# Substitutions in a minibinder against thioredoxin-dependent peroxiredoxin

The target is a thioredoxin-dependent peroxiredoxin from Alphaproteobacteria.

Target sequence: MTLLAAGDTAPHVTLPRDGGEIVNLGDFAGKNVVLYFYPRDDTSGCTKEAIDFTQNLAEFDALNAVVLGVSKDPVKKHDKFVAKHDLKIALLADTDSDVCERYGVWVEKKMYGKTHMGIERATFLIGPDGKIKQIWRKVRVPGHVDAVLEALRA

Starting binder sequence: HRNLSERERRYLDYREMYQAWMQHKRAFRRRRRQAGGAPMSAADRETQAELEQHLDDLQAYLAYNFENL

Here is the predicted structure of the unmutated complex.
Amino acid sequence: MTLLAAGDTAPHVTLPRDGGEIVNLGDFAGKNVVLYFYPRDDTSGCTKEAIDFTQNLAEFDALNAVVLGVSKDPVKKHDKFVAKHDLKIALLADTDSDVCERYGVWVEKKMYGKTHMGIERATFLIGPDGKIKQIWRKVRVPGHVDAVLEALRA
Amino acid sequence: HRNLSERERRYLDYREMYQAWMQHKRAFRRRRRQAGGAPMSAADRETQAELEQHLDDLQAYLAYNFENL
């Protein structure tokens, strides 16, 4: 049992994004990376979260930050999700990989007395040196994007 | 649930969670109607966020356990 913590090197990421291109986390050396994990494309909360990040991209860019979302949905579902909501962030498909597992966000969840495996809504702020600066776990979507921006400004 | 397959157990769990979520949502919507347009309390905002998160999780559960990707 090894949960990531601030100061840890972010586990490597090599995943296809919406559109099919391969994204490597290492390509963003020198930038802040907001790597967020969400349960599934085109659900109510996941949509609000992605739209919130998109609407604030200019502020993230001004803070030398890129935003990457991760779920286990395949590239084709990401393509539809991006097109439907005019999303401007990259959405990475962990369909055939173990990035969610490596980040410790493929977890046992409890809902109404039952347990199941699923993606914990979480966000990792990764600094320009590839080390984790801050982690948000069990994220509630309202206010979250603003909290990430505040952390980047601190 | 004696000798149910893993898939059958997951489906029964889904049904139970979805029904509980529906009951939870119904109770919340009734409380909101009784409030008559008043601004949400902090507790009501948390309940709304929780219902939304649980719906996201239910939809994800269905997709990851029963849909071919």

All structures and effects on binding described here are computed predictions, not laboratory measurements.

## E50W and Y64S

With E50W and Y64S, the binder is predicted to fall far short of the starting design, which remains the template for further substitutions. Binder Y64 originally hydrogen-bonds to the backbone of target P39 and K72 and rests against K72 and W106, while binder E50 only grazes target R140. Serine is probably too short to replace tyrosine, but the variant has no reliable pose to confirm this.

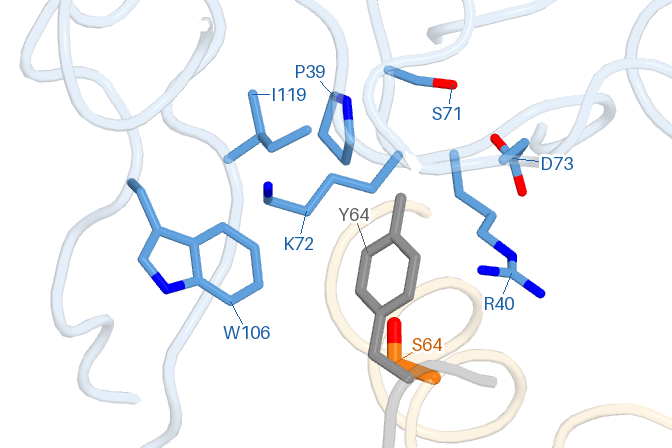
Y64S near target P39, K72 and W106, with the old side chain gray, the new one orange and target residues blue. The close-ups each come from a single predicted structure, whose polar contacts are dashed; the discussion ignores those that don't recur across predictions.

## E46A, A49M and Y64F

Together, E46A, A49M and Y64F are predicted to weaken binding. Binder M49 gains packing against target R140 and P142, but A46 gives up the salt bridge to R140. Binder F64 still meets target W106 but lacks the hydroxyl that bonded to the backbone. The added packing apparently fails to repay these polar losses.

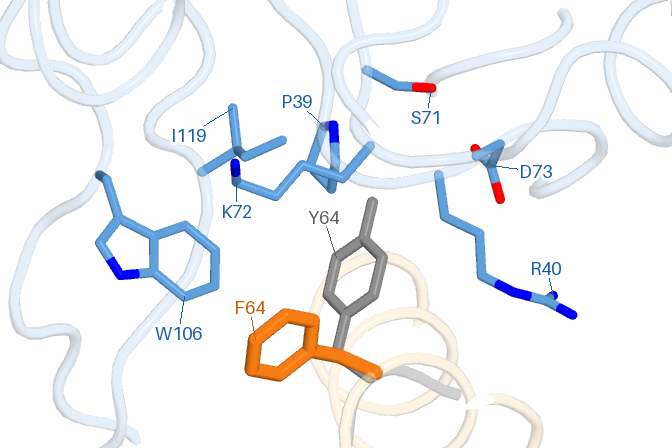
Y64F beside target P39, K72 and W106.

## D57W and Y61D

D57W with Y61D is expected to make binding neither stronger nor weaker, and the template is kept. The pose shifts, and binder W57 lies against target K109, M111 and H116. The salt bridge to target K109 passes from binder D57 to D61, which also hydrogen-bonds to target H116, suggesting that a nearby carboxylate can take over this role.

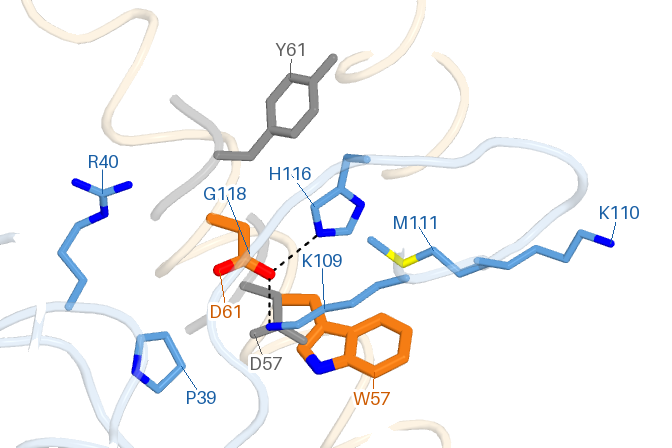
D57W and Y61D with target K109, M111 and H116.

## A20Y, D56S and Q59Y

Carrying A20Y, D56S and Q59Y, the binder is predicted to bind far less readily and cannot be placed with confidence. In the template, binder D56 hydrogen-bonds to target T43 and the backbone of S44, G45 and C46, and pairs with target R121. A carboxylate suits the exposed amides at the start of a helix, so its loss is a plausible cause, although either tyrosine could also crowd the interface.

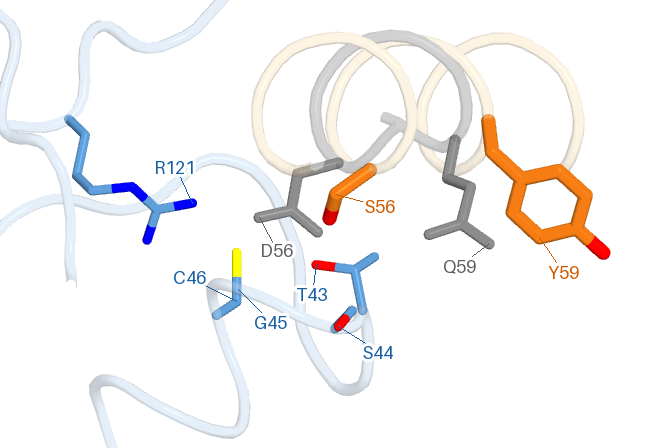
D56S and Q59Y, laid onto the template's pose, near target T43, S44, G45, C46 and R121.

## R10K and Q59H

R10K with Q59H amounts to a predicted upgrade, and this variant becomes the template. Binder position 10 has no stable target contact with either side chain, and H59 sits against target T43 as glutamine did. Binder E50 gains packing against target R140, but the contacts offer no clear explanation.

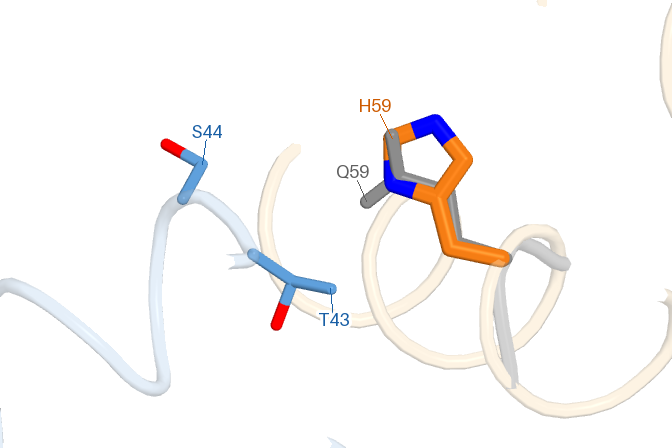
Q59H beside target T43 and S44.

## Y11L and Q53N

With Y11L and Q53N, the binder outperforms the template in the model, and both are carried forward. Binder N53 keeps the hydrogen bond to target R121 and adds one to the backbone of target V139. Binder position 11 makes no lasting contact before or after, so a better fit of the shorter amide is the likelier, though unisolated, cause.

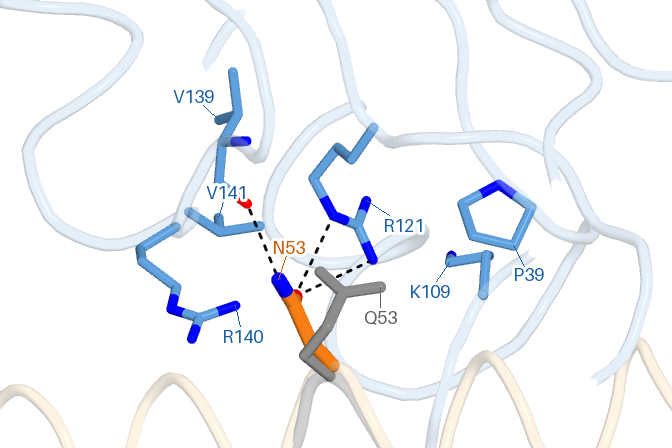
Q53N with target R121 and V139.

## W21L, A49Y and E52L

The combination of W21L, A49Y and E52L is predicted to weaken binding. Binder L21 still meets target Y112, but L52 loses glutamate's hydrogen bond to target S44 and salt bridge with K48. Binder Y49 bonds to the backbone of target V139, while N53 loses its bonds to target V139 and R121, possibly displaced by the tyrosine.

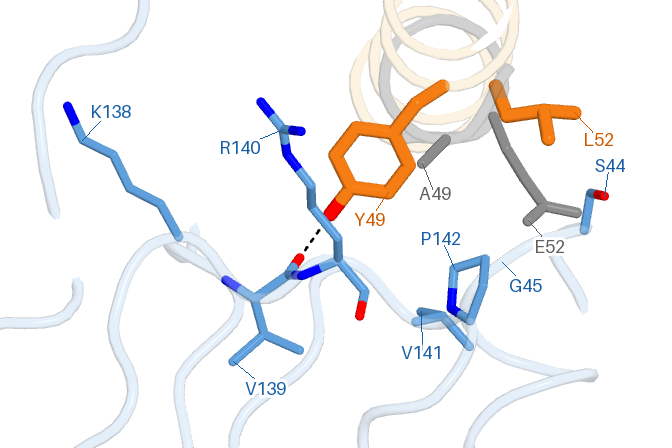
A49Y and E52L near target S44, V139, R140 and P142.

## E52Q, H54Y and L69N

There is reason to expect much weaker binding from E52Q, H54Y and L69N. Binder Q52 keeps contact with target G45 but loses S44 and K48. Binder Y54 still lies against target M111 and Y112, yet the hydrogen bonds to Y112 from binder positions 54 and 24 disappear. Binder residue 69 is peripheral in both forms, so the polar losses probably matter more.

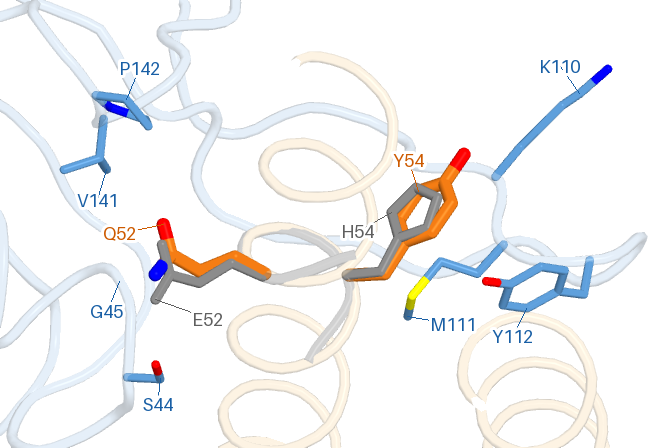
E52Q and H54Y with target S44, G45, M111 and Y112.

## E46Q and A63F

Given E46Q and A63F, the binder is predicted to bind less readily. Binder F63 extends its packing from target R40 to K72, D73 and P74, while Q46 stays against target R140 without the salt bridge. Binder E50 also loses its packing there. Charge pairing at target R140 may be worth more than the extra aromatic surface.

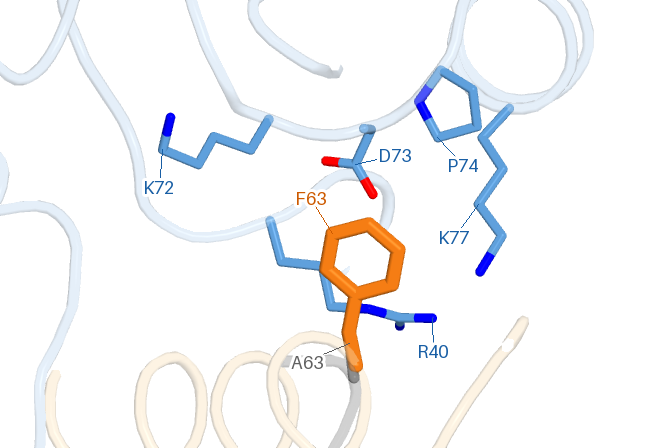
A63F among target R40, K72, D73 and P74.

## E52Q, D57S and H59A

E52Q, D57S and H59A together represent a predicted downgrade. Binder Q52 again loses target S44 and K48, and S57 replaces the salt bridge to target K109 with a hydrogen bond. Binder A59 still touches target T43. Removing acids that face lysines is a reasonable explanation.

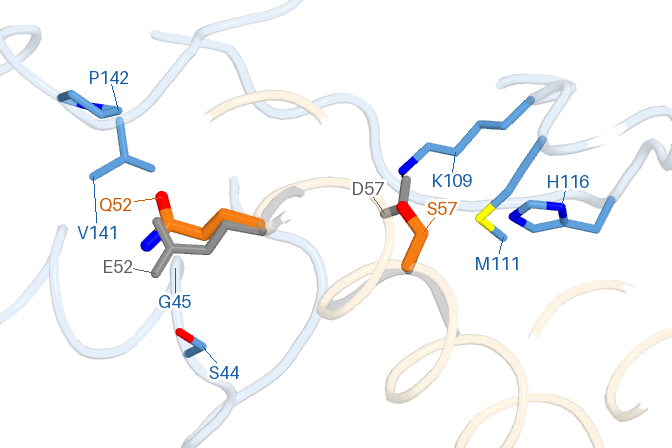
E52Q and D57S near target S44, G45, K109 and M111.

## E52M and Y64R

With E52M and Y64R, the modelled binder underperforms the template. Binder M52 rests against target G45 and V141 without glutamate's polar bonds. Binder R64 keeps target W106, trades a backbone hydrogen bond at target P39 for one at M117, and loses packing against G118 and I119. Either substitution could be responsible.

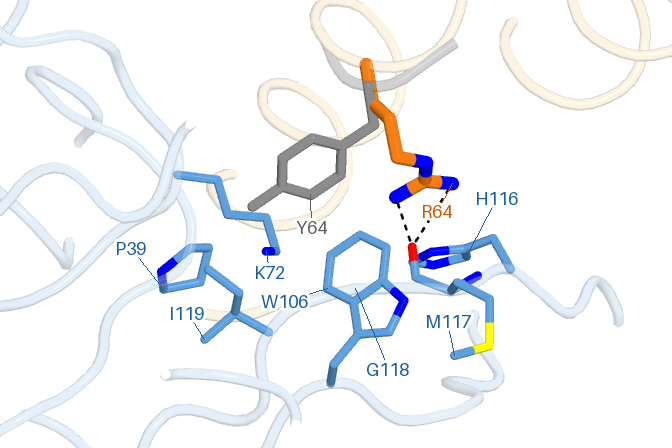
Y64R with target P39, W106 and M117.

## W21R and E52N

The computation predicts that W21R with E52N greatly weakens binding. Binder R21 remains against target Y112, although it may be a poorer partner for that ring than tryptophan. Binder N52, shorter than glutamate and uncharged, only brushes target S44 and forms no salt bridge with K48.

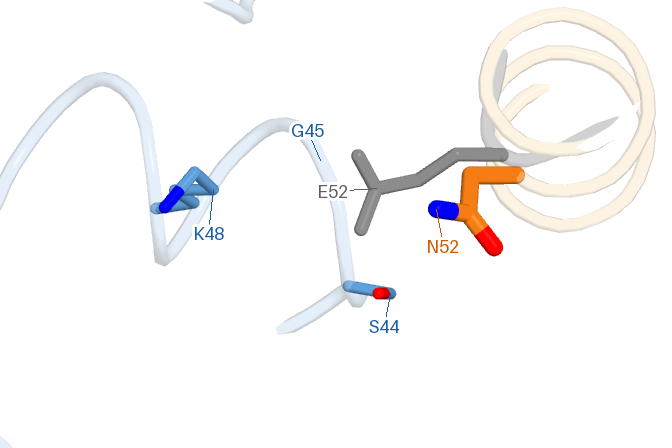
E52N beside target S44, G45 and K48.

## M17E and D56S

M17E with D56S is expected to make binding far weaker, and no dependable pose emerges. Binder M17 normally lies against target M111 and K114, packing that a charged glutamate may reproduce poorly. Serine again removes the binder's D56 carboxylate, consistent with an anchoring role, although neither D56S variant isolates it.

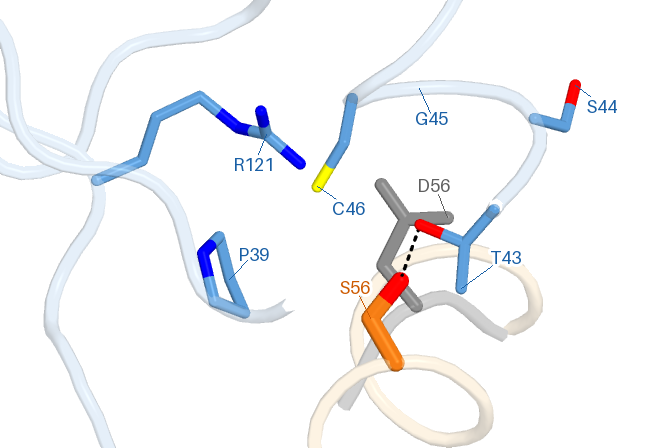
D56S with target T43, S44, G45, C46 and R121.

## M17S, H24M and A63E

Bearing M17S, H24M and A63E, the binder is predicted to engage the target far less readily. Its placement is uncertain, so only the old contacts guide interpretation. Serine probably forfeits the packing of binder M17, and methionine cannot reproduce the hydrogen bond from binder H24 to target Y112. Any attraction between binder E63 and target R40 appears insufficient.

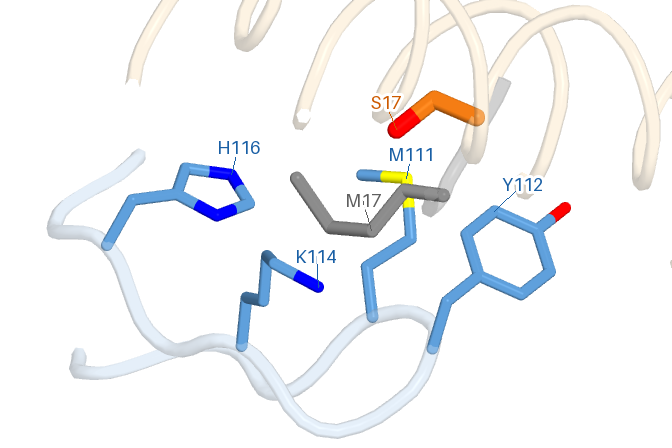
M17S near target M111, Y112, K114 and H116.

## E52K, L55K and L58W

E52K, L55K and L58W add up to a large predicted downgrade. Binder K52 puts a positive charge where glutamate paired with target K48, which may cause repulsion. Binder K55 has no stable contact, and W58 meets target M111 as leucine did. The bond from binder N53 to target V139 is also lost.

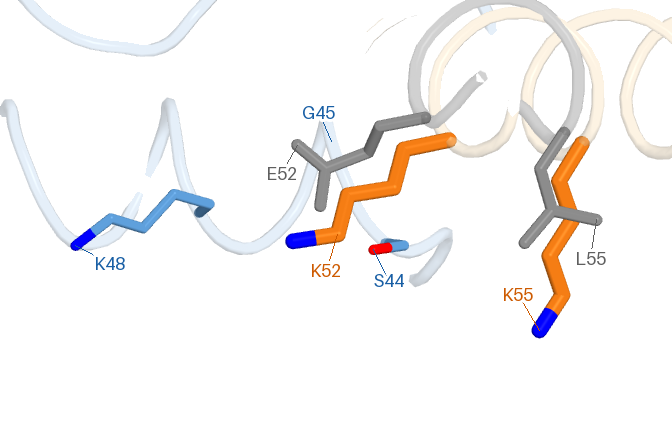
E52K and L55K beside target S44, G45 and K48.

## E50Y and D57F

With E50Y and D57F, the binder is predicted to perform far below the template, with no trustworthy pose. Aromatic rings replace acids that faced target R140 and K109. Unlike the earlier D57W variant, this one supplies no replacement carboxylate for target K109, which may explain the difference.

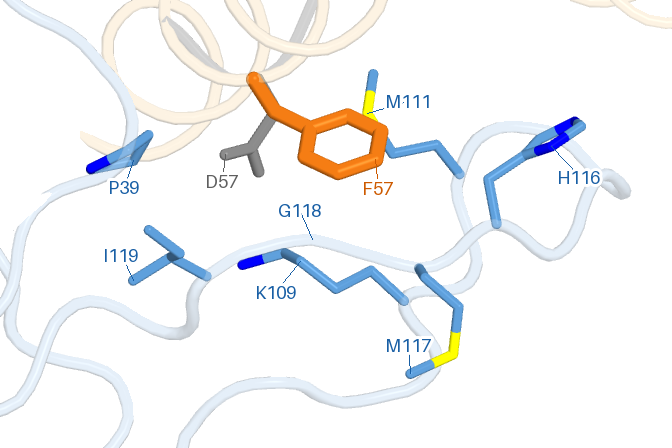
D57F near target K109, M111 and H116.

## Y18L, A20G and Q34A

Y18L, A20G and Q34A are together predicted to strengthen binding, and all enter the template. Binder positions 18 and 34 have no persistent target contact, and G20 only skims target Y112, where alanine packed. Binder M17 and D57 gain contact with target H116, while D57 leaves target M111. The helices may settle differently, but the cause is unclear.

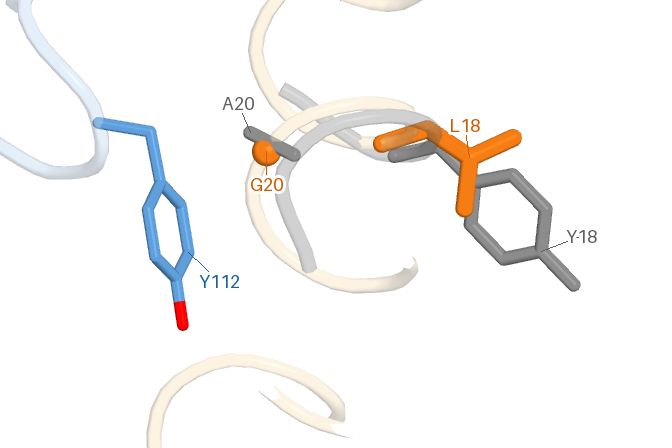
A20G and Y18L with target Y112.

## D57E and Y64F

There is reason to expect far weaker binding from D57E with Y64F, conservative as both are. Binder E57 retains the salt bridge to target K109 but shifts its packing from target H116 to K109 and M111. Binder F64 keeps target W106 and loses the backbone bond to P39. The missing hydroxyl is again suspect, though the longer acid may contribute.

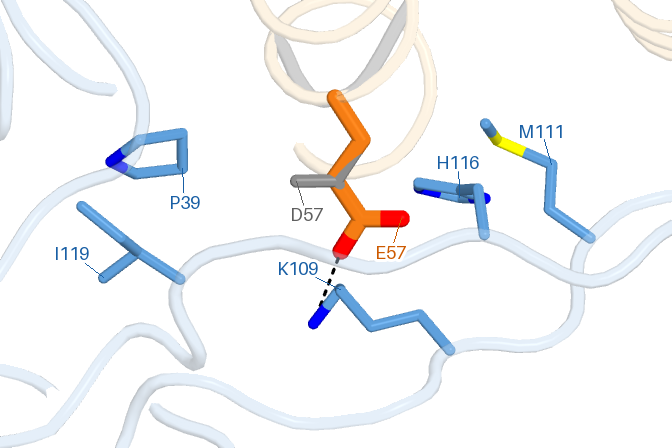
D57E beside target K109, M111 and H116.

## The design with R10K, Y11L, Y18L, A20G, Q34A, Q53N and Q59H

The best design overall combines these substitutions and is predicted to bind far better than the starting design, with a confidently modelled interface.

Final sequence: HRNLSERERKLLDYREMLQGWMQHKRAFRRRRRAAGGAPMSAADRETQAELENHLDDLHAYLAYNFENL

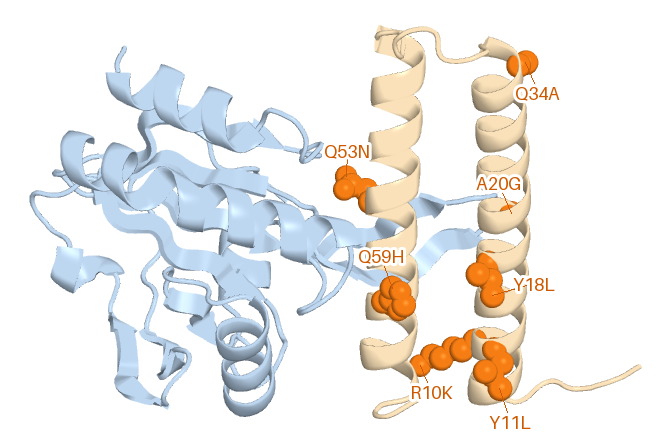
The whole final complex, with the target pale blue, the binder pale orange and the substituted side chains as orange spheres.

The predictions favor an acidic face on the binder's second helix: D56 at the backbone of target S44 to C46 and at R121, E52 at target S44 and K48, E46 at target R140, and a carboxylate, here D57, near target K109. They also favor a short amide at binder position 53, reaching target R121 and V139, and tyrosine at 64, with its ring on target W106 and its hydroxyl at the P39 backbone.

Around target M111, Y112 and K114, the favored binder offers hydrophobic M17, W21 and L58, hydrogen-bonding H24 and H54, and acidic D13 and E16. The predictions disfavor replacing binder E52, D56 or Y64, or giving up salt bridges for added bulk. Because every variant combines substitutions, these preferences for individual positions remain inferences.